# An antibody Fv against RNA polymerase sigma-70 factor

The target is a bacterial RNA polymerase sigma-70 factor, possibly a single domain of it.

Target sequence (residues unprefixed): MNKQITFIDIVKRHRGILYKVITMYCTNDDDKKDLEQEILIQIWKSLSSYNDSYAITTWLYRISMNVAISHYRKTFKKKVTLYD

Starting Fv (heavy chain H: and light chain L:, each numbered sequentially): VH: EVKLEESGGGLVQPGGSMKLSCAASGFPLGIMLVDWVRQSPEKGLEWVAEIDLQANGGATNYAESVKGRFTISRDDSRSVVYLQMNNLKPEDTGIYYCTGFGLAYWGQGTTLTVSS VL: DIVLTQSPASLAVSLGQRATISCRASESLLKNGNNQLNWFQQKAGQPPKFLIYAASKLFSGVPARFSGSGSGTDFSLIIHPVEEDDTAVYFCQQSATTPLTFGGGTKLEIK

Co-folded model of the target and the binder:
């Protein structure tokens, strides 16, 4: 399997899932870019463990959500601290 | 969206040197396999060099016609790939493209002319 | 080195008709059940644009009127129906072994 072409083809075809998740958890553009990069890196790292037991869209959604929730909790902590 | 932007081309005399840069944006360069491909009217499209991910050891590979003269390198922290070209020959003349993800994405190209 | 031979060198096709471009490899491009053959489109003054990978898989964003077929050493790019925007040079390219190599190109014109 050509991991490079397969990765970018999957991401390009399903970028709407990533965008939807990103906008749930980020409001400013720089934070959105940071979260997007974290999601893309995790998808890349996880690609070799993907199997056909799940739909690709479900698998992408799970990864994106896990990364975004972790990112949001870090951002929320910083925001609360600044207002204290 | 992946964006690749080459720079550093120009006119150079035979035996001279030139360094090309490829700035990547829209994706982490660290997960991108990068190839240089050149194009000329005489030889068409010609693969030149590739550099693998740093996570895979950053292995390089070269076309026989440039081996020993060209060096590909990457700086993931700056999101740039370089092609150092030494001992240039007229047959190195062409448009040089930076490509990513196994030739899936191409920059606009930068022109190298090697002429007396 | 794997030589890719494209035919024809140029092709003129009427709007709405079928264009078929052939690519023959000097050795098999089949590796682990996958054909390592790609197709590209290049319009004047532009870089090549990625169309098809693994002989028959359409890259995201490429119109469905492009298709690829073949295995081993014989491959085809099919454009149906042909549109005005398809005027370009088309290249096959192999990734079965280094050095990566390209076909000589096929010029498609809409007559």
């Amino acid at each position: 399997m050509n991991k490079q072409i397969t990765f970018i083809d999957i991401v390009k075809r399903h970028r709407g899932i990533l965008y939807k998740v990103i906008t749930m958890y980020c409001t400013n553009d720089d934070d959105k870019k940071d979260l997007e990069q974290e999601i893309l890196i995790q998808i890349w790292k996880s690609l070799s463990s993907y199997n056909d037991s799940y739909a690709i869209t479900t698998w992408l959604y799970r990864i994106s959500m896990n990364v975004a929730i972790s990112h949001y909790r870090k951002t929320f902590k910083k925001k609360v601290t600044l207002y204290d | 969206e992946v964006k690749l932007e080459e720079s550093g081309g120009g006119l150079v005399q035979p035996g001279g040197s030139m360094k090309l840069s490829c700035a990547a944006s829209g994706f982490p360069l660290g997960i991108m396999l990068v190839d240089w491909v050149r194009q000329s009217p005489e030889k068409g499209l010609e693969w030149v060099a590739e550099i693998d991910l740093q996570a895979n050891g950053g292995a390089t590979n070269y076309a026989e016609s440039v081996k020993g003269r060209f060096t590909i390198s990457r700086d993931d922290s700056r999101s740039v790939v370089y092609l150092q070209m030494n001992n240039l020959k007229p047959e190195d003349t062409g448009i040089y493209y930076c490509t990513g993800f196994g030739l899936a994405y191409w920059g606009q190209g930068t022109t190298l002319t090697v002429s007396s | 080195d794997i030589v890719l031979t494209q035919s024809p060198a140029s092709l003129a096709v009427s709007l709405g008709q079928r264009a078929t471009i052939s690519c023959r490899a000097s050795e098999s491009l089949l590796k682990n059940g996958n054909n390592q053959l790609n197709w590209f489109q290049q319009k004047a003054g532009q870089p090549p644009k990625f169309l098809i990978y693994a002989a028959s898989k359409l890259f995201s964003g490429v119109p469905a009127r492009f298709s690829g077929s073949g295995s081993g050493t014989d491959f085809s790019l099919i454009i149906h129906p042909v549109e005005e925007d398809d005027t370009a040079v088309y290249f096959c390219q192999q990734s079965a072994t280094t050095p990566l190599t390209f076909g000589g190109g096929t010029k498609l014109e809409i007559k």

All structures here are computed, and every effect on binding is a judgment drawn from a modelled interface, not a measurement.

Round 1. H:G102A/L:L58G/L:S60D is expected to hurt binding. In the parent sequence, the CDR-L2 residues L:L58 and L:S60 make backbone hydrogen bonds, the first to R13 and the second to D9 and K12, while H:G102 in CDR-H3 grazes Q4 and I5. The variant cannot be placed reliably. An aspartate near D9 could be repelled, and glycine could loosen the loop, but the mutations cannot be judged separately.

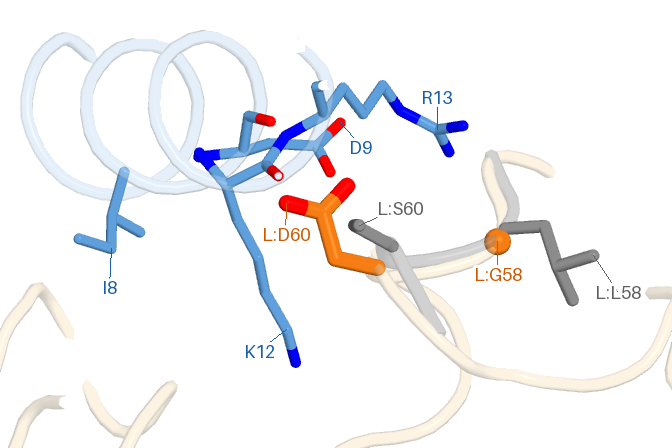
L:S60D and L:L58G overlaid on the parent pose near I8, D9, K12 and R13, with old side chains gray, new ones orange and target residues blue. Only one of the repeated predictions is pictured each time, with dashes for its possible hydrogen bonds; the text counts only contacts that most of the models share.

Round 2. L:N38Q/L:Y53L/L:L58F scores below the parent sequence. The framework residue L:Y53 lies against I5 and D9 and hydrogen-bonds to D9, whereas L:N38 in CDR-L1 only brushes I5. Leucine cannot supply that hydrogen bond, which is one possible cause. With L:L58 also replaced and the variant's pose uncertain, the blame stays shared.

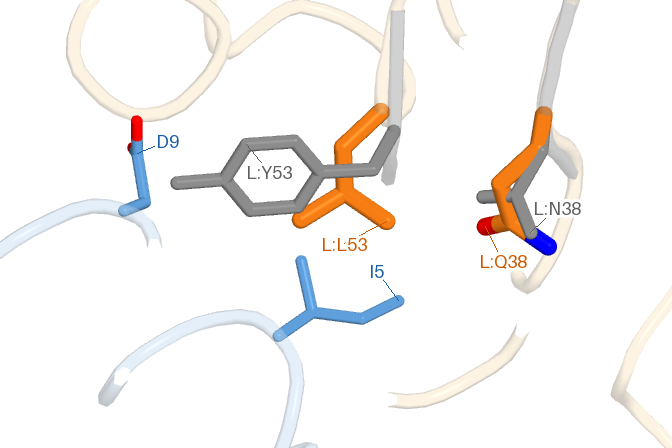
L:Y53L and L:N38Q overlaid on the parent pose beside I5 and D9.

Round 3. L:Y53H alone is expected to reduce affinity. No dependable pose emerges. Histidine is aromatic and can donate a hydrogen bond, but it is shorter than tyrosine, so it plausibly cannot both cover I5 and reach D9.

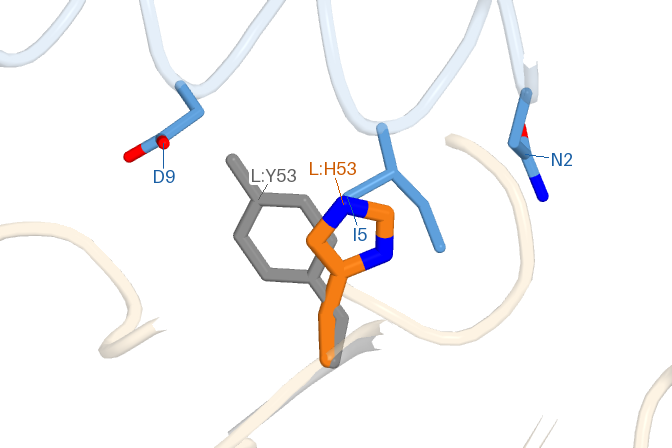
L:Y53H overlaid on the parent pose with N2, I5 and D9.

Round 4. H:F101P is predicted to bind more weakly. The phenylalanine, in CDR-H3, rests on Q4, F7 and I8, a largely nonpolar patch of helix. Proline removes the aromatic surface and restricts the loop backbone. Either could explain the result, as the new arrangement is unresolved.

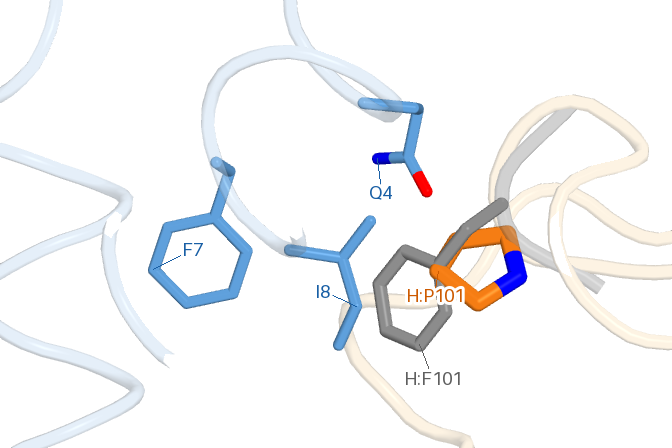
H:F101P with target residues Q4, F7 and I8.

Round 5. H:P28M is expected to enhance affinity greatly, and it becomes the parent sequence. At this CDR-H1 position proline meets only Q37, while methionine extends to L40 and I41 as well. Covering these aliphatic side chains probably drives the gain, which comes even though neighbouring H:F27 loses touch with V11.

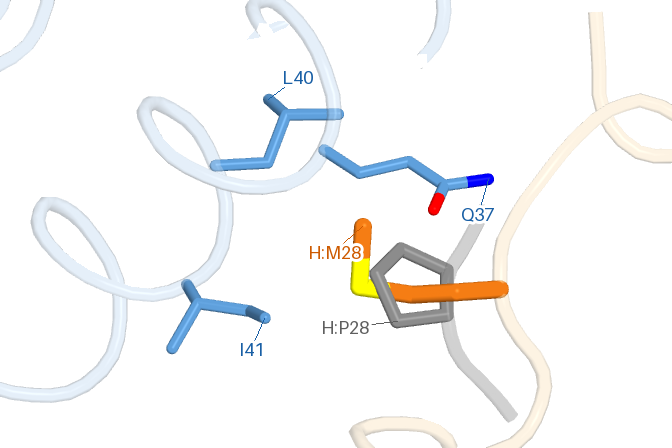
H:P28M with target residues Q37, L40 and I41.

Round 6. H:F101L scores far below the parent sequence. The contacts of phenylalanine with Q4, F7 and I8 give way to a complex with no well-defined pose. Leucine is hydrophobic and lacks proline's backbone restriction, so the patch appears to need the size or flat shape of the ring itself.

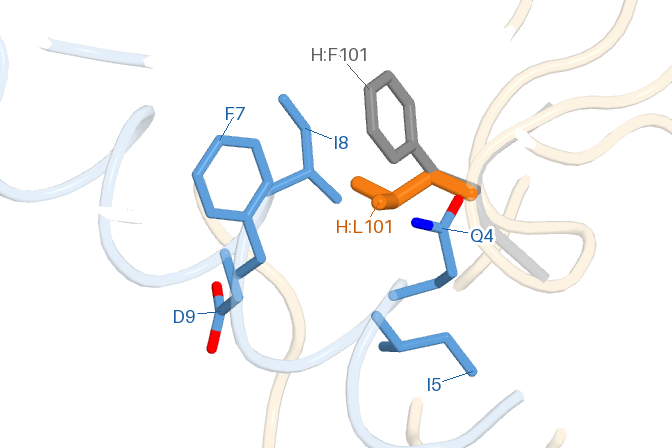
H:F101L overlaid on the parent pose among Q4, I5, F7, I8 and D9.

Round 7. H:F27S/H:I31K/H:E50P is expected to hurt. Serine gives up the contacts of H:F27 with F7 and I8 and only skims L40. H:K31 keeps the backbone hydrogen bond to Q4 and the contact with W44 but loses F7, and H:P50 loses a marginal approach to M1. H:M28 shifts from Q37 toward F7 and W44, and H:L53 leaves W44. A charge among aromatic residues and a proline in a strand are both plausible costs, though neither is isolated.

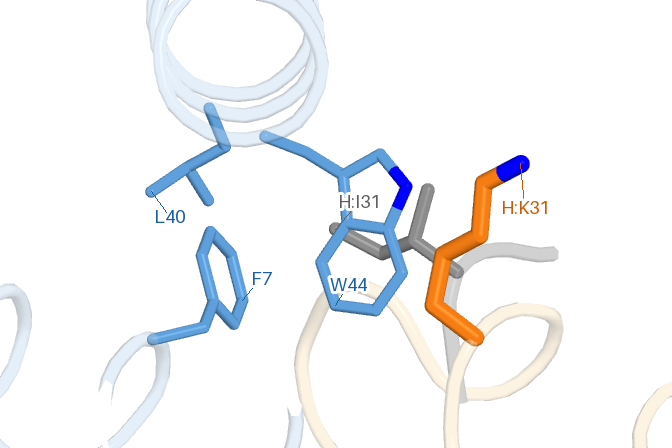
H:I31K with target residues F7, L40 and W44.

Round 8. A large drop in affinity is predicted for H:F27Q/H:L103G/L:S60G. H:Q27 trades nonpolar contact with F7, I8 and L40 for a backbone hydrogen bond to Q37, and H:M28 withdraws from Q37 and I41. L:G60 retains its backbone bonds but no longer nestles against K12 and R13, while H:G103 loses a faint contact with M1. The combined loss of packing probably outweighs the new bond.

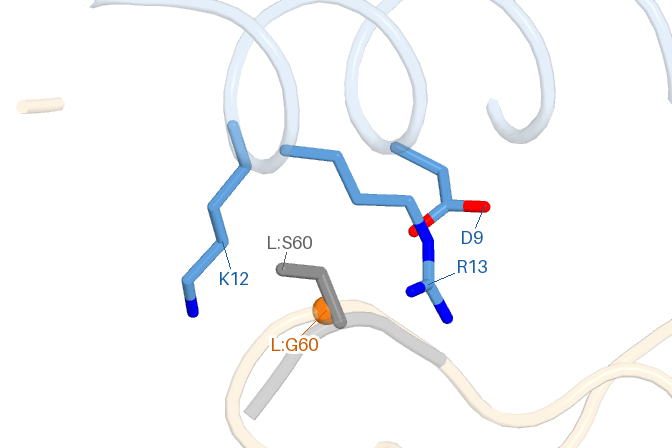
L:S60G with target residues D9, K12 and R13.

Round 9. L:L100A is expected to make little difference, and the parent sequence stays. This CDR-L3 leucine only grazes M1, and alanine makes no lasting contact. So peripheral a side chain apparently has little to lose.

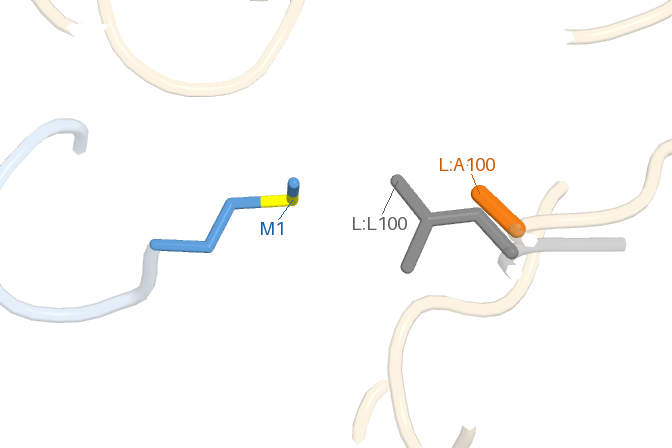
L:L100A with target residue M1.

Round 10. H:M28P/H:G30V/H:A104T is predicted to bind more tightly and is carried forward. The restored proline now reaches Q37, L40 and I41, so methionine is not the only way to cover them. H:V30 adds a contact with I41 where glycine had none, H:I31 joins it there, and H:F27 regains V11. In CDR-H3, H:T104 sits against I5 and I8, where alanine only brushed I8. Fuller coverage of nonpolar surface is the likely benefit, but the round does not apportion it.

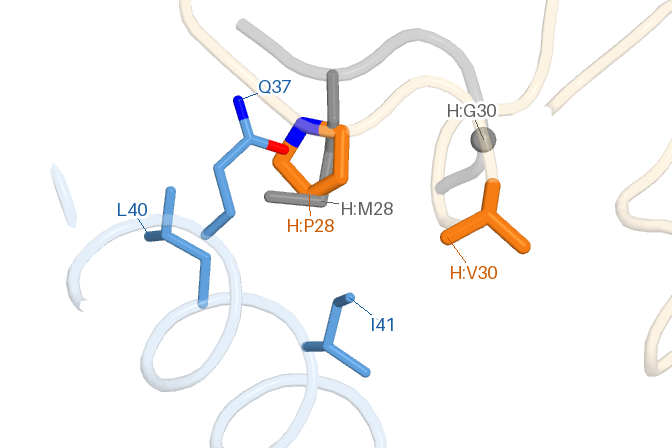
H:M28P and H:G30V with target residues Q37, L40 and I41.

Round 11. H:G102S scores about level with the parent sequence and is not kept. Glycine lies loosely near M1, Q4 and I5. Serine hydrogen-bonds to N2 and touches I5, while L:Y53 and L:K57 pick up M1. The extra contacts bring no predicted gain, perhaps because an exposed hydrogen bond merely replaces one to water.

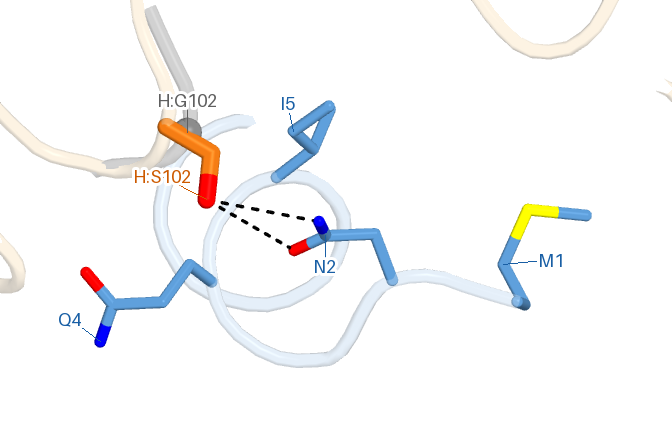
H:G102S with target residues M1, N2, Q4 and I5.

Round 12. H:F27S/H:L33K/H:A55E is expected to help, and it becomes the parent sequence. H:E55 in CDR-H2 touches and hydrogen-bonds to W44, which alanine did not engage. H:K33 loses M1 but preserves the contact and backbone hydrogen bond with Q4. H:S27 surrenders F7, I8 and V11 and barely reaches L40, while the framework residue H:V2 gains I8. The ring at H:27 is thus dispensable in this setting, although the contacts do not show which mutation brings the gain.

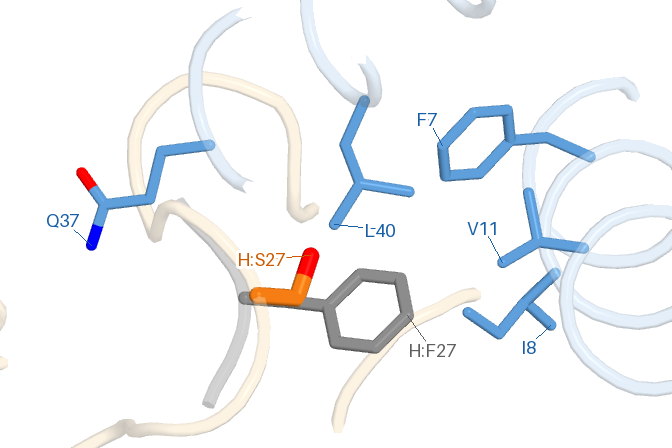
H:F27S with target residues F7, I8, V11, Q37 and L40.

Round 13. H:F101S/L:L58H/L:S60L is predicted to bind much more weakly. H:S101 hydrogen-bonds to Q4 and still meets I8, but leaves F7. L:H58 keeps the backbone bond to R13, whereas L:L60 stays against K12 and R13 but loses the one to D9. H:V2 and H:T104 also part from I8, and L:F59 from D9. Rounds 4 and 6 make the missing phenylalanine the leading suspect, though the light-chain mutations may contribute.

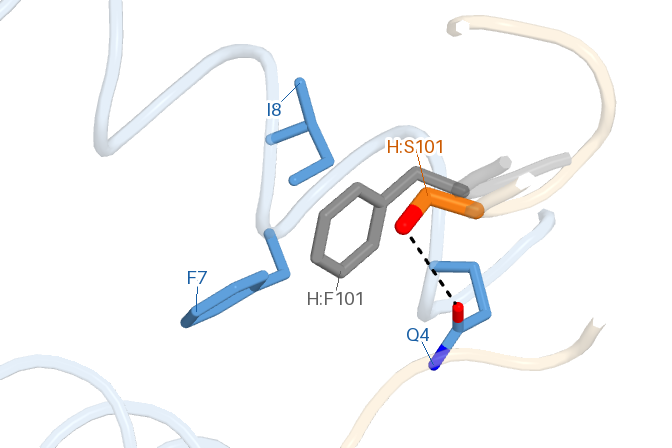
H:F101S with target residues Q4, F7 and I8.

Round 14. H:E55S is expected to leave affinity about unchanged and is not adopted. The shorter serine loses both the hydrogen bond and the contact with W44. That interaction therefore seems to be worth little, and it is unlikely to explain round 12 by itself.

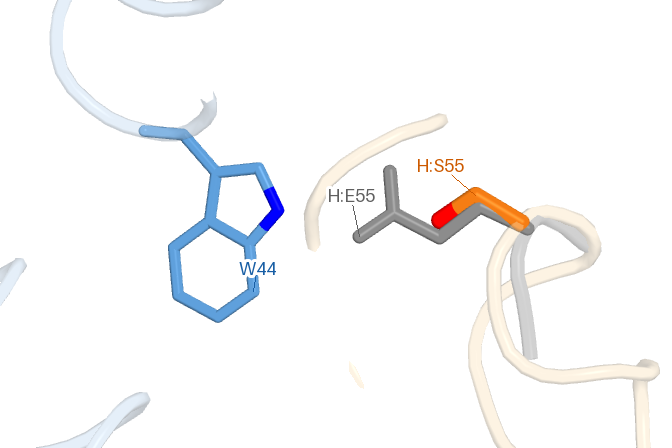
H:E55S with target residue W44.

Round 15. L:F59I is expected to reduce affinity. The CDR-L2 phenylalanine lies across I8, D9 and K12, while isoleucine makes only glancing contacts in that area. H:T104 also loses I5, and L:Y53 no longer rests against D9. A broad ring probably spans this stretch of helix better than a branched side chain, and it may steady its neighbours.

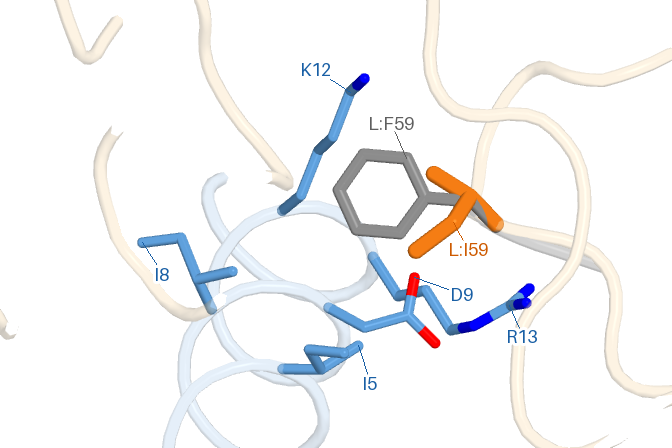
L:F59I with target residues I5, I8, D9, K12 and R13.

Round 16. For H:T104A, no appreciable change is predicted, and threonine is retained. Alanine loses I5 and only skims I8. Since the reversion costs so little here, the gain in round 10 more likely arose in CDR-H1.

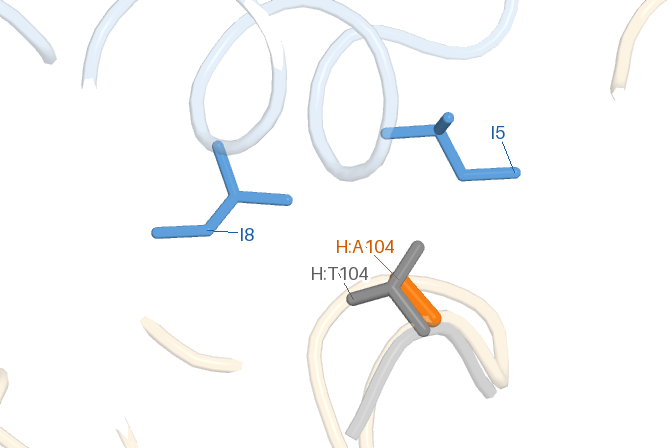
H:T104A with target residues I5 and I8.

The best design overall is that of round 12, which differs from the start by H:F27S/H:G30V/H:L33K/H:A55E/H:A104T. It scores far above the starting Fv, and its interface is predicted with confidence.

Final sequence: VH: EVKLEESGGGLVQPGGSMKLSCAASGSPLVIMKVDWVRQSPEKGLEWVAEIDLQENGGATNYAESVKGRFTISRDDSRSVVYLQMNNLKPEDTGIYYCTGFGLTYWGQGTTLTVSS VL: DIVLTQSPASLAVSLGQRATISCRASESLLKNGNNQLNWFQQKAGQPPKFLIYAASKLFSGVPARFSGSGSGTDFSLIIHPVEEDDTAVYFCQQSATTPLTFGGGTKLEIK

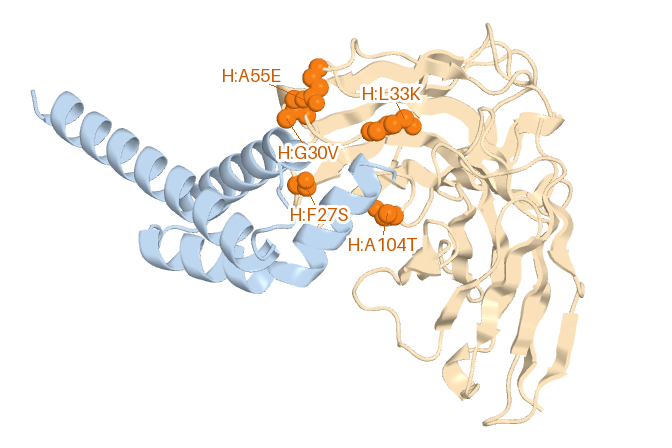
The final complex, with the target pale blue, the binder pale orange and the side chains that differ from the start as orange spheres.

Against this target, the predictions favor aromatic side chains along the helix running from Q4 to R13. Phenylalanine at H:101 covers Q4, F7 and I8, phenylalanine at L:59 covers I8, D9 and K12, and tyrosine at L:53 combines contact with I5 and a hydrogen bond to D9. They also favor nonpolar CDR-H1 residues around L40, I41 and W44: methionine at H:28, or proline there in the design with valine at H:30, together with isoleucine at H:31. Backbone hydrogen bonds from H:31 and H:33 to Q4, L:58 to R13 and L:60 to D9 complete the modelled interface. Serine is the safest choice at L:60, although its replacements were only tried in combination.

The predictions are largely indifferent to the mutations tried singly at H:55, H:102, H:104 and L:100, even when a hydrogen bond is made or broken, and serine at H:27 is tolerated in the final setting. They argue against smaller side chains at H:101, L:53 and L:59, including seemingly conservative ones, and against counting on a new polar contact to make up for lost nonpolar coverage.